The target was a VOC domain-containing protein from Aquitalea, possibly one domain of a longer chain. Its site combined a helical surface (E32, T76, G77, V79, A80, A81, L83 and A84), a loop running from P89 to V94, and the strand residue C102. Effects on binding described here, like the structures behind them, were inferred by computation rather than measured.

Target sequence: MHYHNARLLEQVHVVVADLAASKRFYQAILHELGRTLSAEGADFFRADELLVTGGKPEQRSHVHLVFRAASAQLLTGFVAAGLAAGGRPAPSLVLGDDSKRCTLLDPDGNPVHAVVDATPASEDKPGLLEHKAPFTVCE

Starting minibinder, 85 residues: SEEEYYRNMAIELYETALAIGRMIKKLLGEGVSEESKKEFEELMEKLKNADPTDYKETVELYESLAKLLGKVWVEVKEEKAAAAQ

The two are predicted to dock like this:
């Protein structure tokens, strides 16, 4: 059995106009996906591969971010928490019992998606590492 | 054309507003304030009677329902936290 040692991307650096606002937003949506920030400081925060820093408006990044959701049941919380924390709904927001995808706009207007992993975990699939990320239950 | 663009945007926002309404409905319960429940009923009645191709009207309903969804979610979280004590 071959282990892949790392994710394909080691780091993605996103520059935002208002770091505090983005931190509130990303912290809220990631919490609903069972994740927490992996690091933070006065001028940055990090969620695993994602590094976010503040910059001038003209330096801000234009990205689409896609996060995995463990189940469709998390999508309502992702959308609702993001909206409560300064996000906006995207024009193509899809919400339904059988929906596998939803989208928000972050405080900078970047599309941020949550998608349900439709593929079960498999030992035979290249590039998959079995690991247990911290899962925070807010109940 | 610009007119066609805004008409298509209005239809998309209308469908998004319906989806937000379904999310709010799933969250309704004992923890949601009577103010929020009343606002939901009023917005859904307006949405029911709206012209899906009217960009101004659909933007206003979409924004109001999105704001209400965030408010309702906070109310549900606060009720859940209180019940856990």
């Amino acid at each position: 059995m071959h282990y892949h040692n790392a994710r394909l991307l080691e780091q993605v650096h996103v520059v935002v106009a208002d770091l505090a606002a983005s931190k509130r937003f990303y912290q809220a949506i990631l919490h609903e996906l069972g994740r927490t920030l992996s690091a933070e400081g006065a001028d940055f925060f990090r969620a695993d591969e994602l590094l976010v820093t503040g910059g001038k408006p003209e330096q801000r990044s234009h990205v689409h971010l896609v996060f995995r959701a463990a189940s469709a049941q998390l999508l309502t919380g992702f959308v609702a928490a993001g909206l409560a924390a300064g996000g906006r709904p995207a024009p193509s927001l899809v919400l339904g019992d059988d929906s596998k995808r939803c989208t928000l706009l972050d405080p900078d207007g970047n599309p941020v998606h949550a998608v349900v992993d439709a593929t079960p975990a498999s030992e035979d699939k290249p590039g998959l590492l079995e690991h247990k990320a911290p899962f925070t239950v807010c109940e | 054309s610009e007119e066609e663009y805004y008409r298509n945007m209005a239809i998309e926002l209308y469908e998004t507003a319906l989806a937000i309404g379904r999310m709010i409905k799933k969250l309704l319960g004992e923890g949601v304030s009577e103010e929020s429940k009343k606002e939901f009923e009023e917005l859904m009645e307006k949405l029911k009677n709206a012209d899906p191709t009217d960009y101004k009207e659909t933007v206003e309903l979409y924004e109001s329902l999105a704001k209400l969804l965030g408010k309702v979610w906070v109310e549900v979280k606060e009720e859940k936290a209180a019940a856990a004590q």

The binder faced the target with helices 1 and 3. Each design was made from, and compared with, the best one so far, called the incumbent.

## Design 1: K80D

K80D left computed binding about the same. Neither lysine nor aspartate at this helix 3 position made steady contact with the target, which probably explains why reversing the charge mattered so little. The starting binder remained the incumbent.

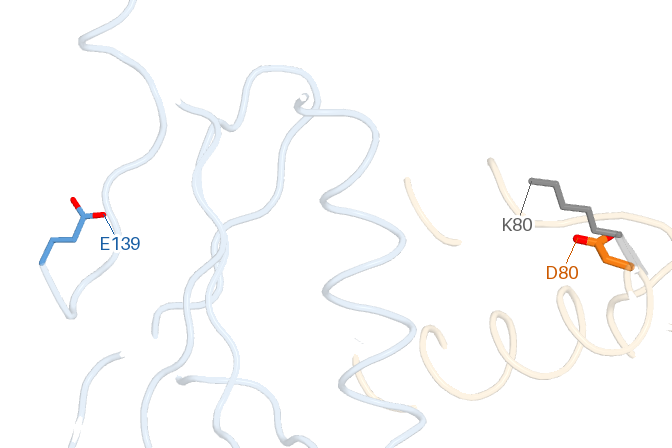
Binder substitution K80D, with the old side chain in gray, the new one in orange and target E139 in blue. In every panel, a dashed line is a polar contact in that particular model; the text follows the consensus of the predictions, so the two can differ.

## Design 2: Y62M

With Y62M, computed binding went up sharply. The tyrosine on helix 3 had rested against target P89 and hydrogen-bonded to its backbone, whereas methionine kept only the packing. A flexible, nonpolar chain may have fitted the proline more easily than a rigid ring, though the contacts alone did not explain so large a gain. This design became the incumbent.

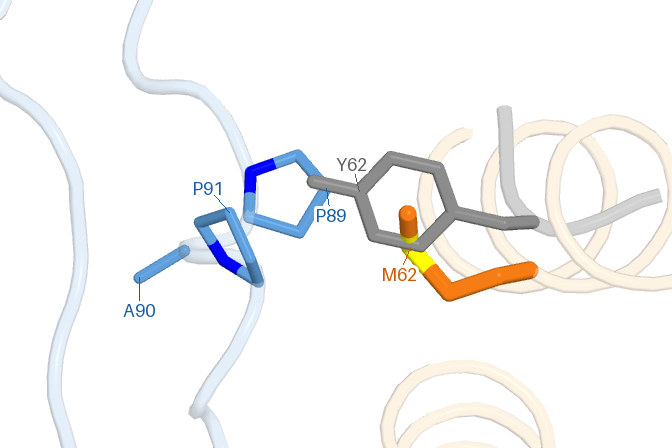
Binder substitution Y62M with target P89, A90 and P91.

## Design 3: T16M and M62Y

Combining T16M with M62Y gave much lower predicted affinity. On helix 1, T16 had packed against target L93, but methionine found no lasting partner. The restored tyrosine still met target P89, and the binder shifted on the site. Undoing the previous gain probably contributed, so the cost of T16M itself was unclear. Neither substitution was kept.

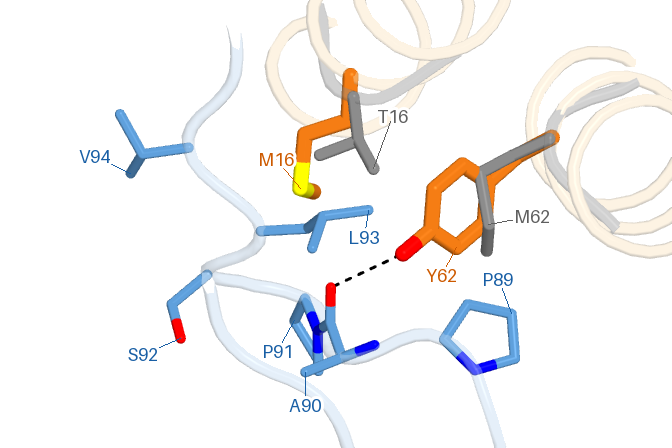
Binder substitutions T16M and M62Y with the target loop from P89 to V94.

## Design 4: A19Y and K26R

A19Y and K26R, both on helix 1, brought computed binding down. A19 had only grazed target V94, while tyrosine reached target L95 and C102. Arginine replaced the lysine's faint contacts with target T76 and D97 with a hydrogen bond to T76, and binder L13 gained packing against target P91. These added contacts did not account for the decline, and the incumbent stayed.

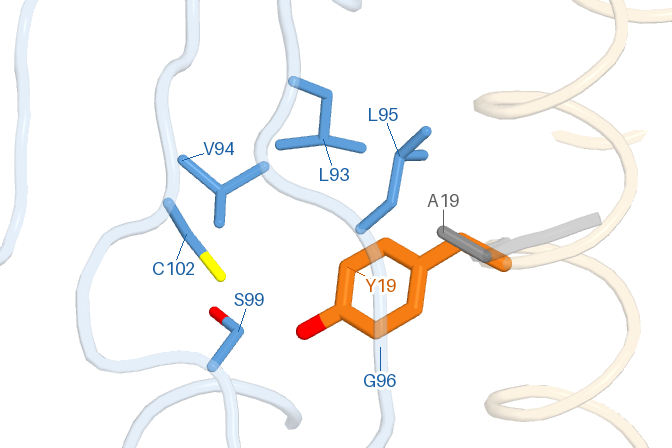
Binder substitution A19Y with target L93, V94, L95, G96, S99 and C102.

## Design 5: L27Y

After L27Y, predicted affinity was essentially unchanged. Leucine on helix 1 had lain against target T76, and tyrosine covered both T76 and A80. Meanwhile, binder W73 traded contact with target G77 for A84. The larger ring seemed to rearrange the packing without improving it, and was not carried forward.

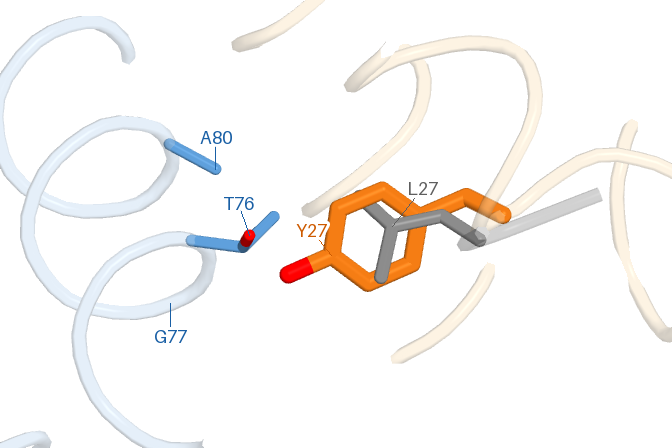
Binder substitution L27Y with target T76, G77 and A80.

## Design 6: M23F and G70L

When M23F was paired with G70L, computed binding went down steeply. In the incumbent, M23 on helix 1 packed against target T76 and V79, and G70 on helix 3 lay just within reach of target A80, L83 and A84. The variant could not be placed reliably, so its contacts were unknown. Extra bulk may have crowded the target's helical surface, but this design could not separate the two substitutions. Both were dropped.

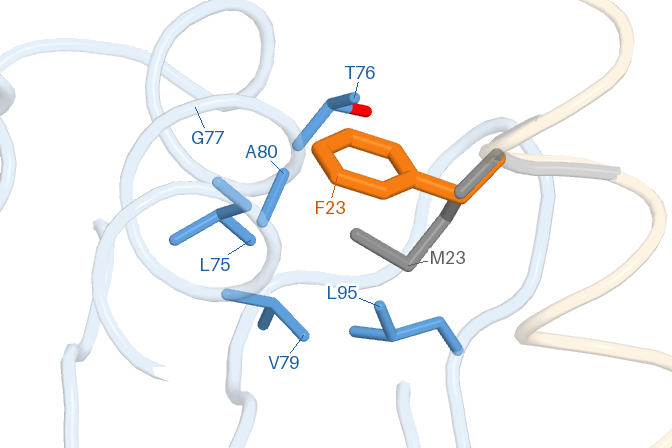
Binder substitution M23F, with the variant laid onto the earlier design's pose, beside target L75, T76, G77, V79, A80 and L95.

## Design 7: W73Y

W73Y gave higher predicted affinity. The tryptophan on helix 3 had covered target E32, G77, A80 and A81. Tyrosine kept all but G77 and added a hydrogen bond to E32, while binder L13 came to rest on target P91. Tyrosine plausibly suited this mixed patch by offering a ring to the alanines and a hydroxyl to the carboxylate. The new incumbent carried Y62M and W73Y.

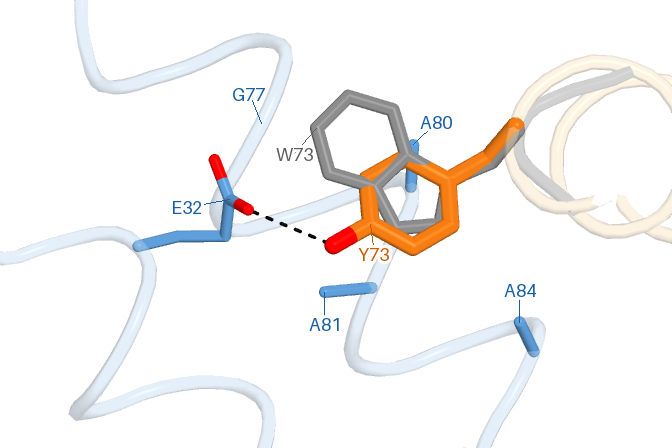
Binder substitution W73Y with target E32, G77, A80, A81 and A84.

## Design 8: L69K

With L69K, predicted affinity was far lower. Leucine on helix 3 had sat against target A80 and L83. The variant adopted a different pose, in which lysine hydrogen-bonded to target Q73 and leaned on T76. Burying a charge on a nonpolar patch is costly, which likely disfavored the original arrangement. L69 was retained.

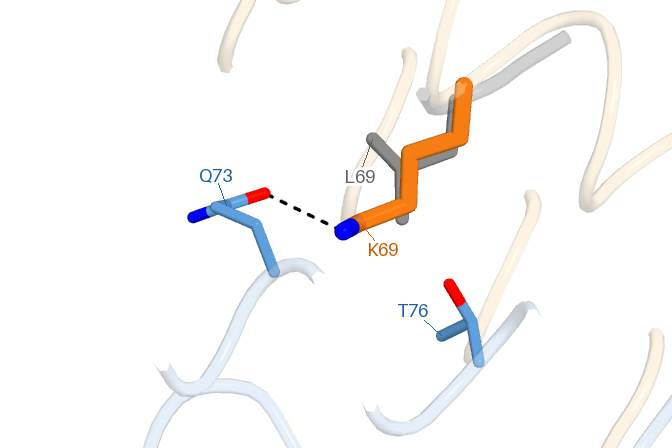
Binder substitution L69K, with the old binder laid onto the new pose, beside target Q73 and T76.

## Design 9: Y73L

Y73L sent computed binding down by a large margin. The tyrosine's hydrogen bond to target E32 and its packing against E32, A80 and A81 disappeared, and leucine met target L95 in a different pose. Since tryptophan and tyrosine had both held this patch, leucine probably lacked the reach and flat surface of an aromatic ring. The incumbent kept Y73.

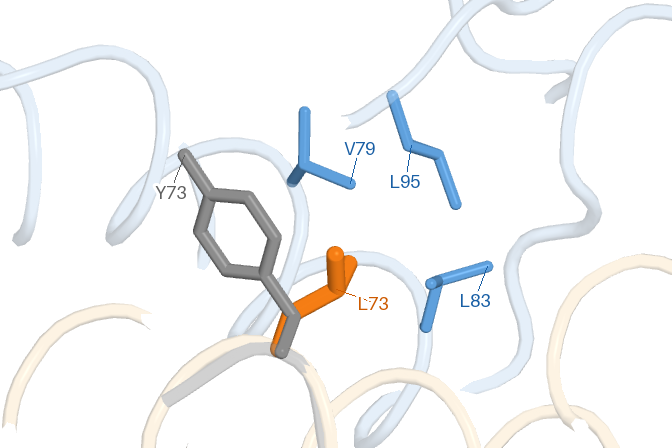
Binder substitution Y73L, with the old binder laid onto the new pose, beside target V79, L83 and L95.

## Design 10: E12D

E12D made no appreciable difference to predicted affinity. Glutamate on helix 1 had brushed target P91, and the shorter aspartate brushed P91 and V94. The charge was preserved, and neither side chain appeared to contribute much at this edge of the interface. The substitution was not adopted.

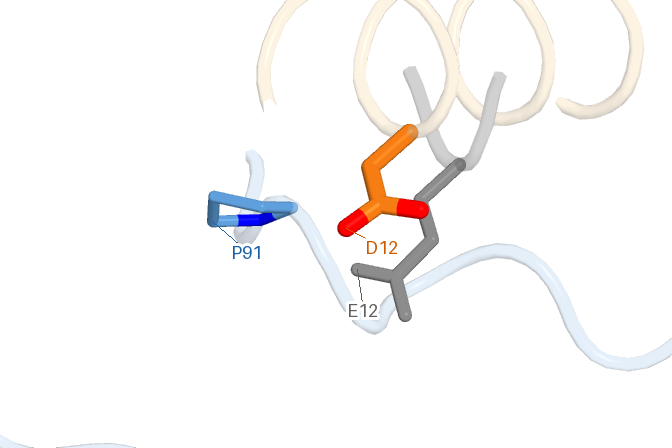
Binder substitution E12D with target P91.

## Design 11: T16S and G70A

With T16S and G70A together, computed binding went up. In the incumbent, T16 hydrogen-bonded to the backbone of target P91 and packed against L93. Serine kept both interactions and added a hydrogen bond to the L93 backbone. On helix 3, alanine packed against target L83 and A84, which glycine had hardly reached.

Losing threonine's methyl may have freed the hydroxyl to fit the loop, while alanine may have filled a small gap and steadied its helix. Neither was tested alone, so the gain belonged to the pair. Both joined Y62M and W73Y in the incumbent.

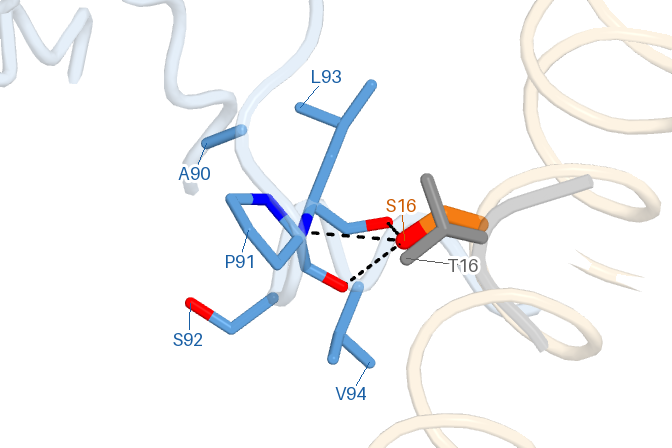
Binder substitution T16S with target A90, P91, S92, L93 and V94.

## Design 12: E12M and K26E

E12M with K26E left computed binding roughly level. Both helix 1 positions had made only glancing contacts. Methionine now packed against target S92 and glutamate hydrogen-bonded to target T76, but binder A66 lost its packing against target L83. The gains may have been minor or offset by that loss, and the incumbent stood.

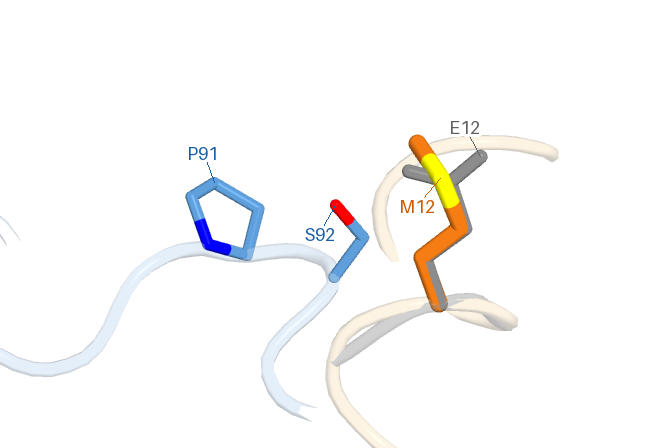
Binder substitution E12M with target P91 and S92.

## Design 13: M9L and K26T

For M9L plus K26T, predicted affinity was similar to the incumbent's. On helix 1, M9 had packed against target P91, which leucine only skimmed. Threonine, like the lysine before it, made marginal contact with target T76. Neither original side chain seemed critical, and neither substitution was kept.

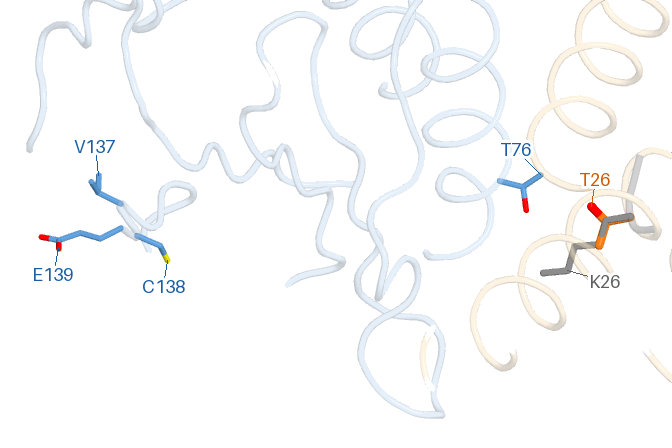
Binder substitution K26T with target T76, V137, C138 and E139.

## Design 14: L13A

After L13A, computed binding held about steady. Trimming this helix 1 side chain removed most of its contact with target P91, but binder M62 picked up packing against target A90 and P91. The methionine may have compensated for the missing leucine. L13 stayed in the incumbent.

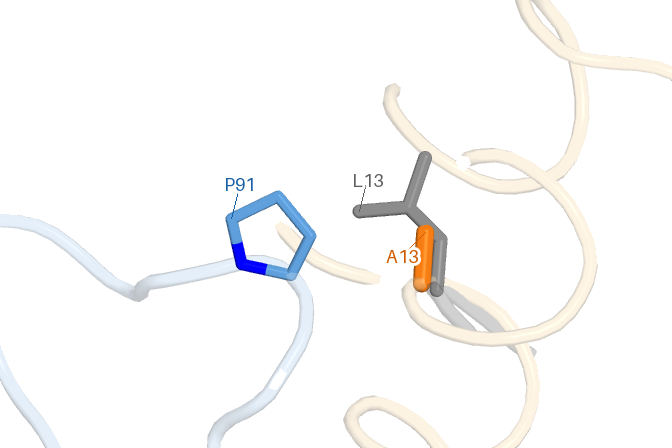
Binder substitution L13A with target P91.

## Design 15: R22Q and A66L

R22Q and A66L together produced much lower predicted affinity. Position 22 on helix 1 had no stable target contact before or after. On helix 3, leucine met target L83 and P89 as alanine had, but the binder shifted. Its M9 and L13 came off target P91, and its S16 lost the hydrogen bond to that residue's backbone. Leucine may have acted as a wedge, although it was not tested alone. The pair was discarded.

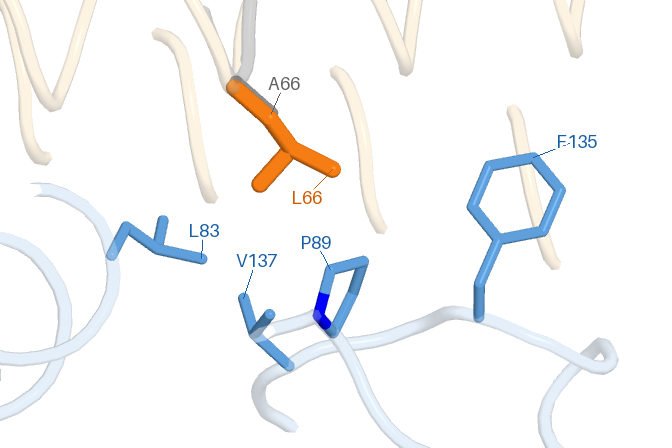
Binder substitution A66L, with the old binder laid onto the new pose, beside target L83, P89, F135 and V137.

## Design 16: M23F

M23F on its own brought computed binding down. Phenylalanine kept the methionine's contacts with target T76 and V79 and added L75 and C102, while binder R22 formed a salt bridge with target D98. The contacts did not explain the loss, though a rigid ring may have fitted less comfortably. The steeper fall in design 6 suggested a further cost from G70L, albeit against a different incumbent. M23 was retained.

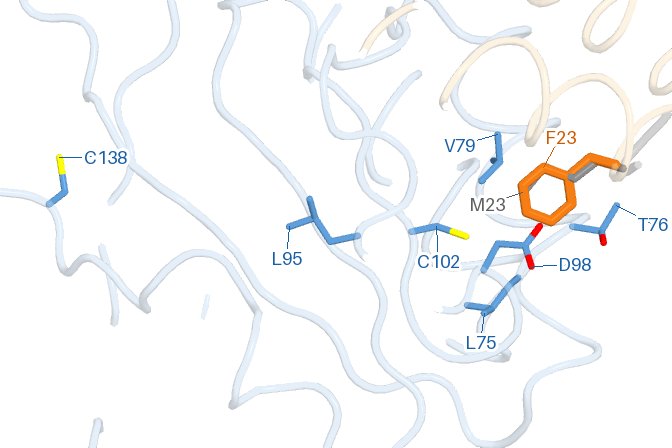
Binder substitution M23F with target L75, T76, V79, L95, D98, C102 and C138.

## What the predictions favored

Design 11 was the best overall, carrying T16S, Y62M, G70A and W73Y. Its predicted affinity was far higher than the starting binder's, and its interface was modelled with confidence.

Final sequence: SEEEYYRNMAIELYESALAIGRMIKKLLGEGVSEESKKEFEELMEKLKNADPTDYKETVELMESLAKLLAKVYVEVKEEKAAAAQ

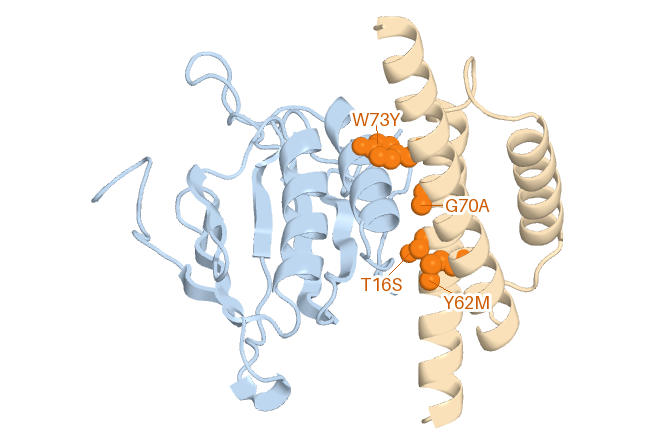
The whole final complex, with the target in pale blue, the binder in pale orange and the side chains that differ from the start as orange spheres.

On binder helix 3, the predictions favored a flexible methionine at 62 against target P89, a nonpolar leucine at 69 against target A80 and L83, and an aromatic residue at 73, preferably tyrosine hydrogen-bonding to target E32. Alanine appeared to suit binder positions 66 and 70, close to target L83.

On helix 1, the favored design had a small hydroxyl side chain at 16 to bond with the target loop's backbone, and methionine at 23 against target T76 and V79. Binder M9, L13, I20 and L27 supplied the surrounding nonpolar packing. The substitutions tried at binder positions 9, 12, 13, 27 and 80 made little difference.

The predictions disfavored lysine at binder position 69, leucine at 73, tyrosine at 62 and phenylalanine at 23. Larger side chains at 16, 19, 66 and 70 also accompanied lower predicted affinity, though each came with a second substitution. Overall, the modelled site favored close nonpolar fit and a few well-placed hydroxyls over added bulk, even when that bulk made more contacts.